Biochemist: The target is a DUF1905 domain-containing protein: MAGVRYEFQAELFRWAARRDLWVFARLPEEVSEEIRLQPHPPAGFGSVRVEVTLGGSRWSTSVFPESAEGAYVVAIKGTVRRREGVGVGDTVRLGVETVS

The starting design is a 93-residue minibinder: SRRESYRRALRYVRRVERNVRRFSARQRRRYVARLRVLYIAVFIDLDGDDDADVDLEAEASEAEEEAGDYTRAEMLEKIDEVVAVLRRALRRL

Predicted starting complex, target first:
């Protein structure tokens, strides 16, 4: 069964507890709830496997719940940020597709 | 180096594993939070993000407690998950 694809805008932010190491985007609450309600293969720490698109970049990663009832967050790795010319504070258009 | 960081993290996780029987419920919560940080970090690093010499053990030790209680069995499952991703990361280097 094919996954479901979502597109949304999100602001890139630094995970405050982790200096400048990790840059994340937060999925909208509506998208997060839809993902949470789908069946997913078991994965560590409540994570869900996804394919992410940003500009011309596409990569596989996982989204993680920010808290037990919170929105999912996804890391935007440094290679993608450099290639796409984006950084903390920028609003970007992300595509996220769950993998089945 | 990235390889050394992963090996150091794996040694840390093994040390936590050896002490699971001795942890209080509060200690289990704290250490599971640290394990979560290590798990997430591996996904960032597995995709070849930065080459910076990051001390993953030191970053994990700054994690705050998370809600929820964990049994010893549940904690061992979390440990197995972290070991698996660290080993996968090492194989890709």
């Amino acid at each position: 069964m094919a996954g479901v694809r979502y597109e949304f805008q999100a602001e890139l932010f630094r995970w405050a507890a982790r200096r400048d190491l990790w840059v994340f985007a937060r999925l909208p609450e509506e998208v997060s709830e839809e993902i949470r309600l789908q069946p997913h293969p078991p994965a560590g720490f409540g994570s869900v496997r996804v394919e992410v698109t940003l500009g011309g970049s596409r990569w596989s990663t996982s989204v993680f719940p920010e808290s037990a009832e919170g929105a999912y967050v996804v890391a935007i790795k440094g290679t993608v940020r450099r290639r796409e010319g984006v950084g903390v504070g920028d609003t970007v258009r992300l595509g996220v597709e769950t993998v089945s | 180096s990235r390889r050394e960081s992963y090996r150091r993290a794996l040694r840390y996780v093994r040390r936590v594993e050896r002490n699971v029987r001795r942890f209080s419920a509060r200690q289990r919560r704290r250490y599971v939070a640290r394990l979560r940080v290590l798990y997430i970090a591996v996904f960032i690093d597995l995709d070849g993000d930065d080459d910076a010499d990051v001390d993953l053990e030191a970053e994990a030790s700054e994690a705050e407690e998370e809600a929820g209680d964990y049994t010893r069995a549940e904690m061992l499952e979390k440990i197995d998950e972290v070991v698996a991703v660290l080993r996968r990361a090492l194989r890709r280097l």

How does it sit?

Structural biologist: Its second helix lies across the target's Trp15, Trp22, Phe24, Phe45 and Phe64, with helices 3 and 4 adding contacts alongside. All structures and binding effects here are computed, not measured.

Biochemist: In the binder's helix 2, Val32 grazes target Phe45, while Arg36 rests on it and hydrogen-bonds to target Pro65's backbone. Loop residue Asp49 has no lasting contact. Following Val32 to Ala, Arg36 to Glu and Asp49 to Pro, how does binding compare with the start?

Structural biologist: It is predicted to be worse. The binder shifts, and Glu36 keeps Phe45 but loses the hydrogen bond. No single substitution can be blamed.

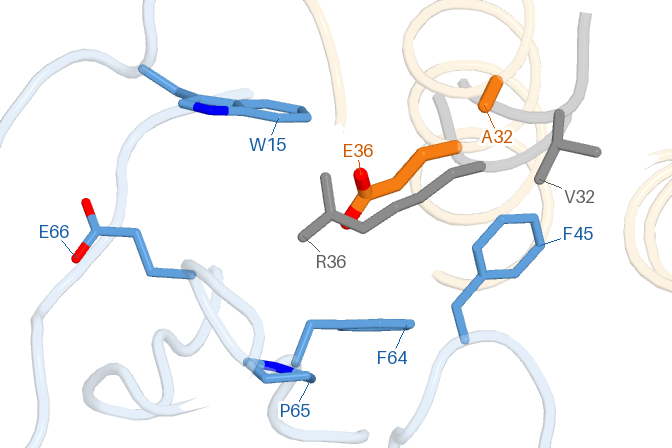
Arg36 to Glu and Val32 to Ala near target Phe45 and Pro65, with old side chains gray, new ones orange and target residues blue. In every panel, a dashed line is a polar contact in that particular model; only those that persist from model to model count as bonds in the text.

Biochemist: Glu59, in binder helix 3, forms a salt bridge with target Arg18. Explain what Glu59 to Arg does.

Structural biologist: It leaves predicted binding about unchanged. Arg59 pairs with target Asp20 and touches Trp22, so this target loop seems to offer either charge a partner.

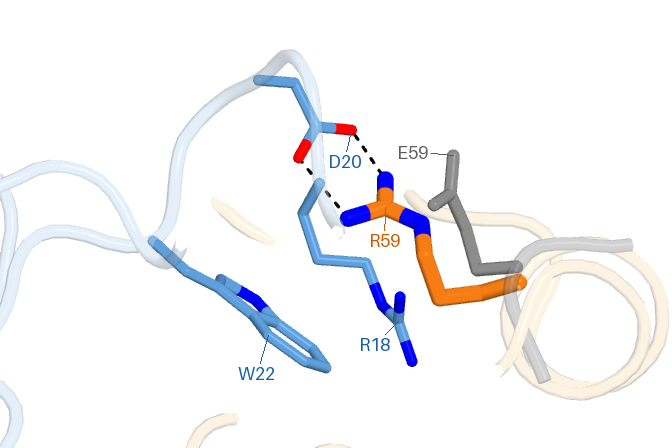
Glu59 to Arg beside target Arg18, Asp20 and Trp22.

Biochemist: Binder Tyr39, a turn from Arg36, hydrogen-bonds to target Gly44's backbone and contacts Phe45 and Phe64. With Arg36 to Met and Tyr39 to Met, does the binder become less sticky?

Structural biologist: Yes, far less in the prediction, and no reliable placement emerges. Methionine cannot reproduce either residue's hydrogen bonding, which may contribute.

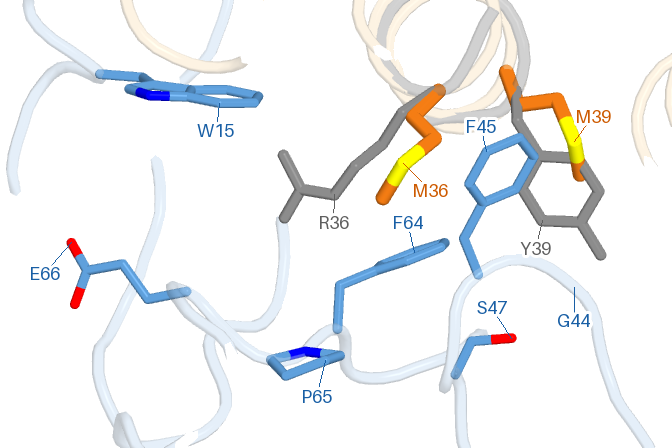
Tyr39 to Met and Arg36 to Met, overlaid on the earlier pose near target Gly44, Phe45 and Pro65.

Biochemist: Ala60, in binder helix 3, just brushes target Arg18. Is binding worse or better with Ala60 to Ile?

Structural biologist: Neither; it is modelled as about the same. Ile60 finds no stable partner, so the added bulk probably goes unused.

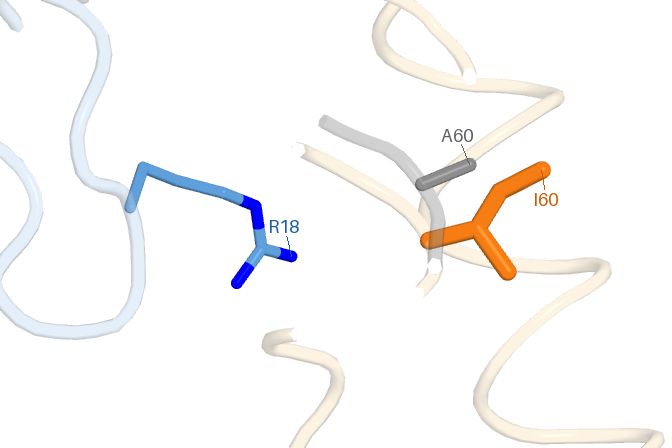
Ala60 to Ile beside target Arg18.

Biochemist: Ile40, in binder helix 2, nestles against target Trp15, Phe24 and Phe64. Following Ile40 to Tyr, how does the variant compare with the running best, still the starting design?

Structural biologist: It is expected to bind comparably. Tyr40 meets the same rings, suggesting room for another large side chain, although binder Arg36 loses its hydrogen bond.

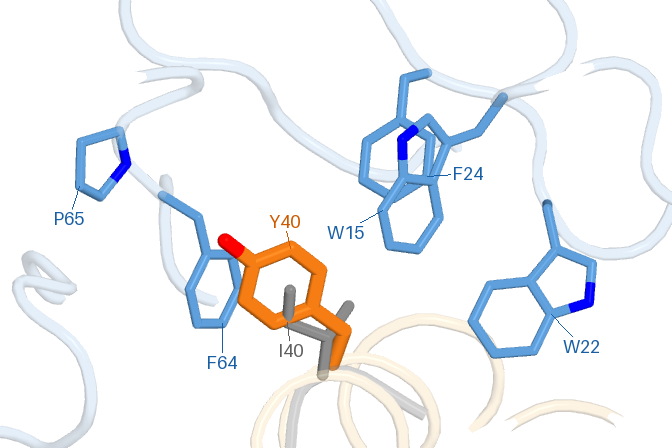
Ile40 to Tyr among target Trp15, Phe24 and Phe64.

Biochemist: A turn along, binder Ile44 touches target Trp22, Phe24 and Ala75. What does Ile44 to Leu do?

Structural biologist: It enhances predicted binding and becomes the running best. Leu44 keeps Trp22 and Ala75 as the binder shifts. Binder Asp51 now pairs with target Arg81, and binder Glu81 hydrogen-bonds to target Phe45's backbone. Leucine branches farther from the backbone, which may let the helix settle better.

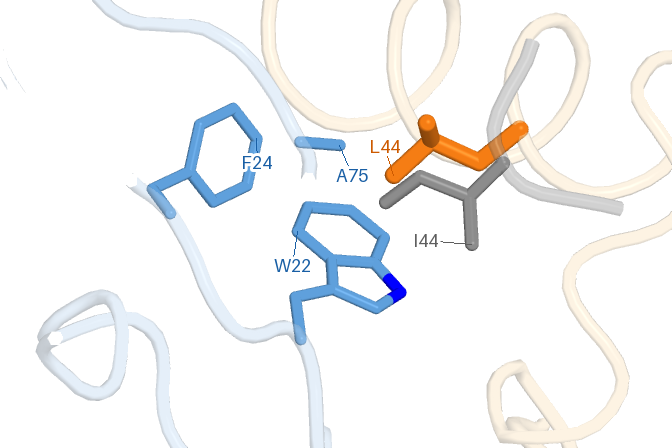
Ile44 to Leu against target Trp22, Phe24 and Ala75.

Biochemist: In this pose, the binder's loop residue Asp49 lies against target Lys77. Does Asp49 to Ile make it less sticky?

Structural biologist: Yes, less sticky by prediction. Ile49 touches Lys77 and Ala75, but neighbouring Asp50 loses its salt bridge to target Arg82. An acidic loop probably suits this basic patch better.

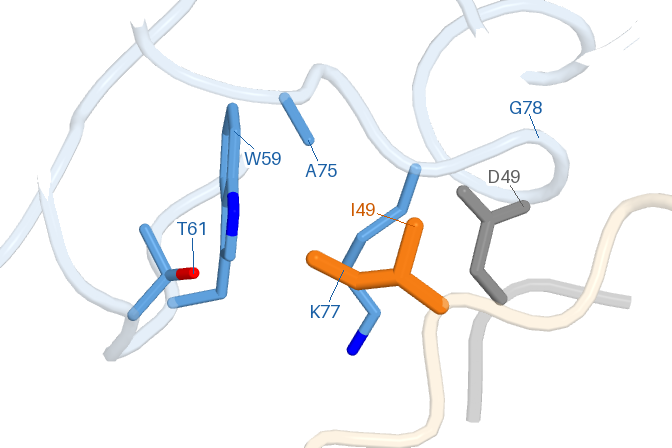
Asp49 to Ile near target Ala75 and Lys77.

Biochemist: Binder Ile40 now contacts target Trp15, Trp22 and Phe64. Is binding worse or better with Ile40 to Thr?

Structural biologist: Much worse, as computed. The smaller, more polar threonine reaches only Phe64, probably leaving the tryptophans poorly covered in this design.

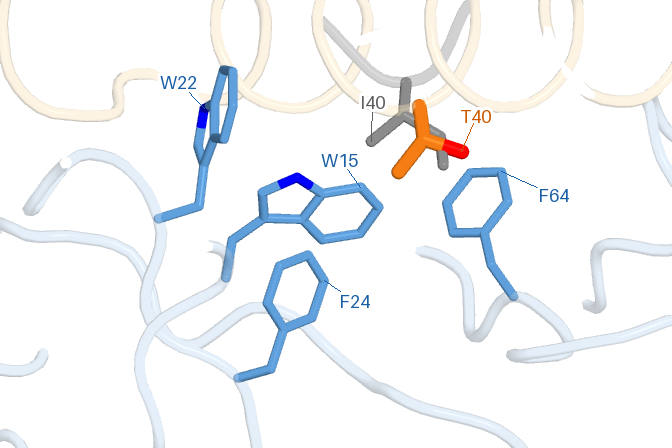
Ile40 to Thr among target Trp15, Trp22 and Phe64.

Biochemist: Following Ile40 to Thr and Asp49 to Ile together, changing both the aromatic and Lys77 contacts, how does the binder compare with the running best?

Structural biologist: It is predicted to bind far worse. Thr40 retains only target Trp15, and binder Asp51 loses its salt bridge. Ile49's contacts with target Ala75 and Lys77 apparently cannot compensate.

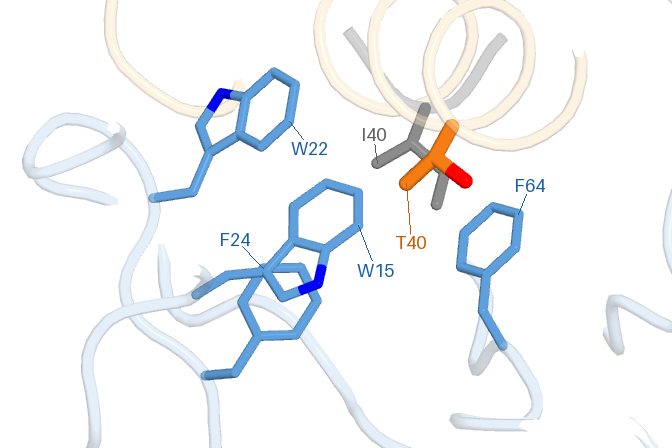
Ile40 to Thr with target Trp15, Trp22, Phe24 and Phe64.

Biochemist: The binder's loop residue Asp50 pairs with target Arg82. Explain the effect of Asp50 to Ile.

Structural biologist: It impairs modelled binding. Ile50 reaches target Trp22, but binder Ile40 loses that ring, and the bridges to target Arg81 and Arg82 disappear. The new hydrophobic contact seems a poor trade.

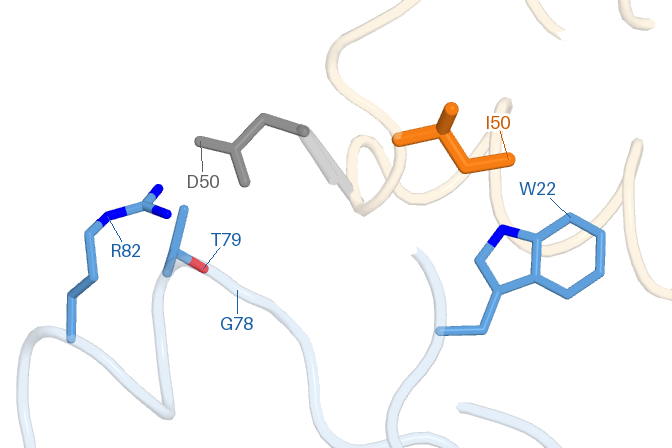
Asp50 to Ile near target Trp22 and Arg82.

Biochemist: Binder Ile40 sits among the aromatics, Phe43 on the same helix meets target Thr61, Ser62 and Phe64, and Glu62 in helix 3 has no regular partner. With Ile40 to Leu, Phe43 to Tyr and Glu62 to Asp, is the binder less sticky?

Structural biologist: Yes, that is the prediction. Tyr43 hydrogen-bonds to target Arg49 and Ser62, Leu40 misses Trp22, and Asp62 stays unengaged. Their effects cannot be separated, but extra hydrogen bonds do not guarantee a gain.

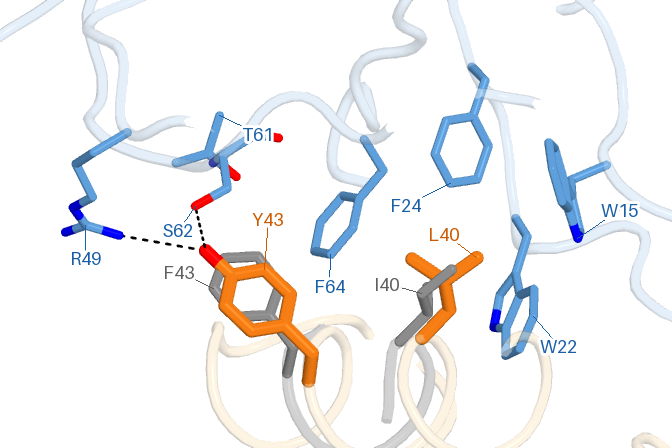
Phe43 to Tyr and Ile40 to Leu near target Trp22, Arg49 and Ser62.

Biochemist: Binder Arg36 contacts target Trp15, Phe45 and Pro65, Glu59 sits near the like-charged target Asp20, and Lys78 in helix 4 leans on Phe45. Is binding worse or better with Arg36 to Ile, Glu59 to Tyr and Lys78 to Val?

Structural biologist: Far worse by prediction, with no dependable pose to inspect. Shortening both long side chains around Phe45 is one possible cause.

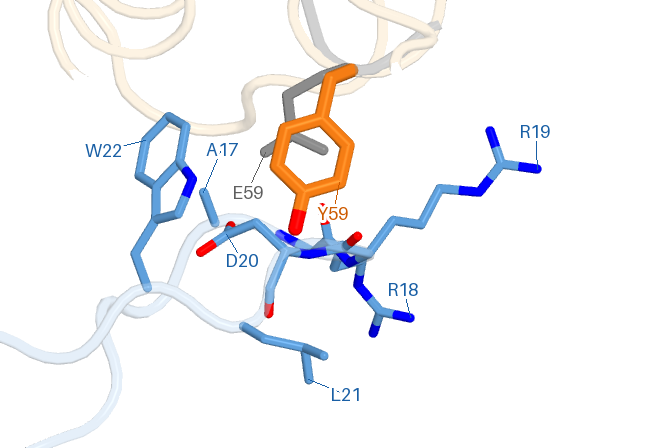
Glu59 to Tyr, overlaid on the earlier pose near target Asp20, Leu21 and Trp22.

Biochemist: Binder Phe43 covers target Thr61, Ser62 and Phe64. In the binder's loop, Ala52 skims target Trp22 and Asp53 has no persistent contact. Following Phe43 to Ser, Ala52 to Gly and Asp53 to Glu, how does binding compare?

Structural biologist: It is predicted to be better, and all three enter the running best. Ser43 only grazes Phe64, and neither Gly52 nor Glu53 holds the target, so the contacts do not explain the gain.

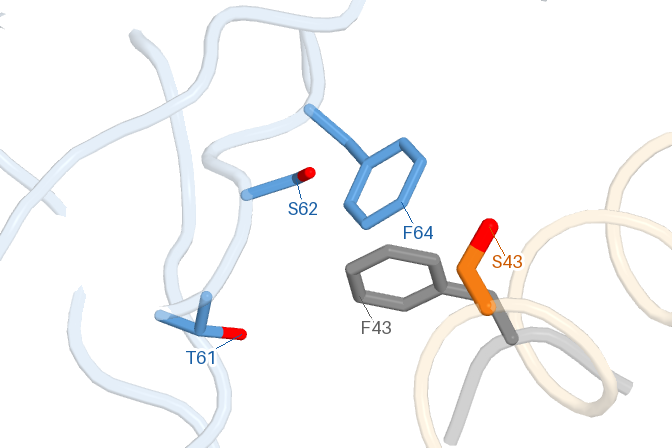
Phe43 to Ser beside target Thr61, Ser62 and Phe64.

Biochemist: Glu64, in a binder loop, lightly touches target Ala16. What does Glu64 to Val do?

Structural biologist: It leaves computed binding essentially unchanged and is not kept. Val64 makes no lasting contact, suggesting a peripheral position.

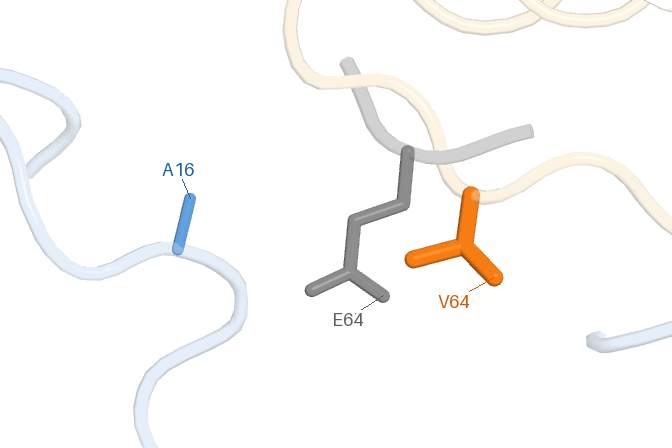
Glu64 to Val near target Ala16.

Biochemist: Binder Ile40 still touches target Trp15, Trp22 and Phe64, and binder Glu59 remains near target Asp20. With Ile40 to Thr and Glu59 to Val, does the binder become less sticky?

Structural biologist: No, it is predicted to be stickier, and both are carried forward. Thr40 touches only Phe64, but Val59 covers target Trp15, Leu21 and Trp22. Valine plausibly takes over the tryptophans while removing repulsion from Asp20. That could explain why threonine is now tolerated, though the surrounding design has also changed and valine is never tried alone.

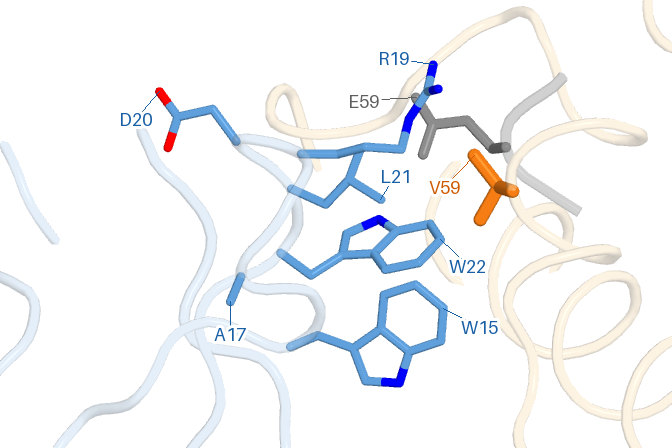
Glu59 to Val near target Trp15, Asp20, Leu21 and Trp22.

Biochemist: In binder helix 2, Ala41 touches target Trp22, and Leu44 meets Trp22, Phe24, Phe64 and Ala75. Binder Asp50 engages target Gly78 and Arg82. Is binding worse or better with Ala41 to Gly, Leu44 to His and Asp50 to Glu?

Structural biologist: Much worse, as modelled. Gly41 scarcely reaches Trp22, His44 keeps only Ala75, and Glu50 loses both partners. Lost hydrophobic packing and lost charge pairing may both contribute.

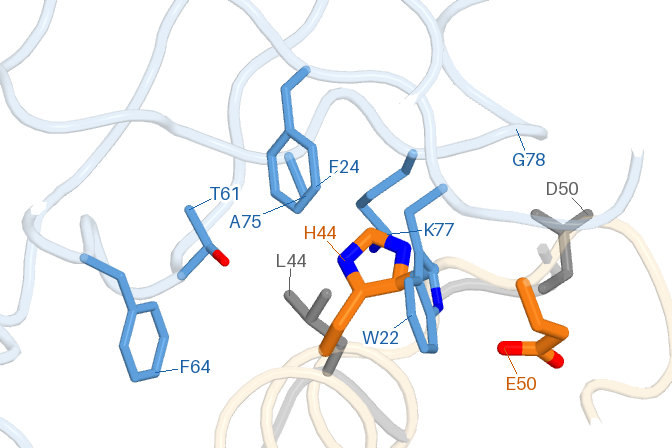
Leu44 to His and Asp50 to Glu near target Trp22, Phe24, Ala75 and Gly78.

Biochemist: Which design is best overall?

Structural biologist: The one carrying Ile40 to Thr, Phe43 to Ser, Ile44 to Leu, Ala52 to Gly, Asp53 to Glu and Glu59 to Val. It is predicted to bind far better than the start, with a confidently modelled interface. Its sequence is: SRRESYRRALRYVRRVERNVRRFSARQRRRYVARLRVLYTAVSLDLDGDDDGEVDLEAVASEAEEEAGDYTRAEMLEKIDEVVAVLRRALRRL

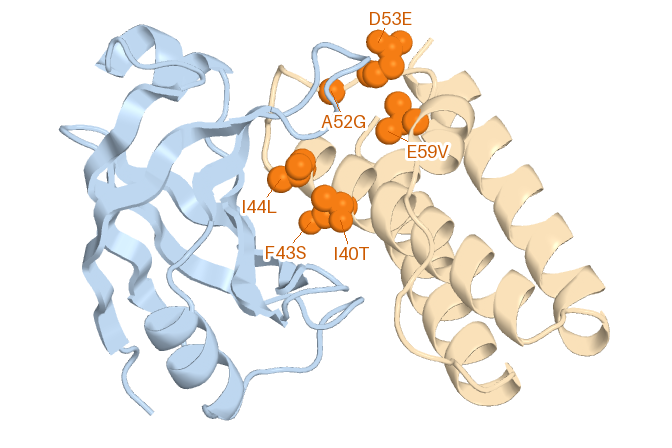
The final complex, with the target pale blue, the binder pale orange and side chains that differ from the start as orange spheres.

Biochemist: What does this target want from a binder?

Structural biologist: The predictions favor hydrophobic cover for its aromatic patch, with leucine at binder position 44 and Ala41 alongside. Target Trp15 and Trp22 appear to need either a bulky residue at 40 or help from valine at 59. Acidic binder residues suit the basic rim, with Asp49, Asp50 and Asp51 facing target Lys77, Arg82 and Arg81. Around target Phe45, the predictions favor keeping binder Arg36, Tyr39 and Lys78, although none is changed alone. Position 43 does not need a ring.

They disfavor making 49 or 50 hydrophobic, shrinking 40 without other cover for the tryptophans and, less certainly, putting a polar side chain at 44.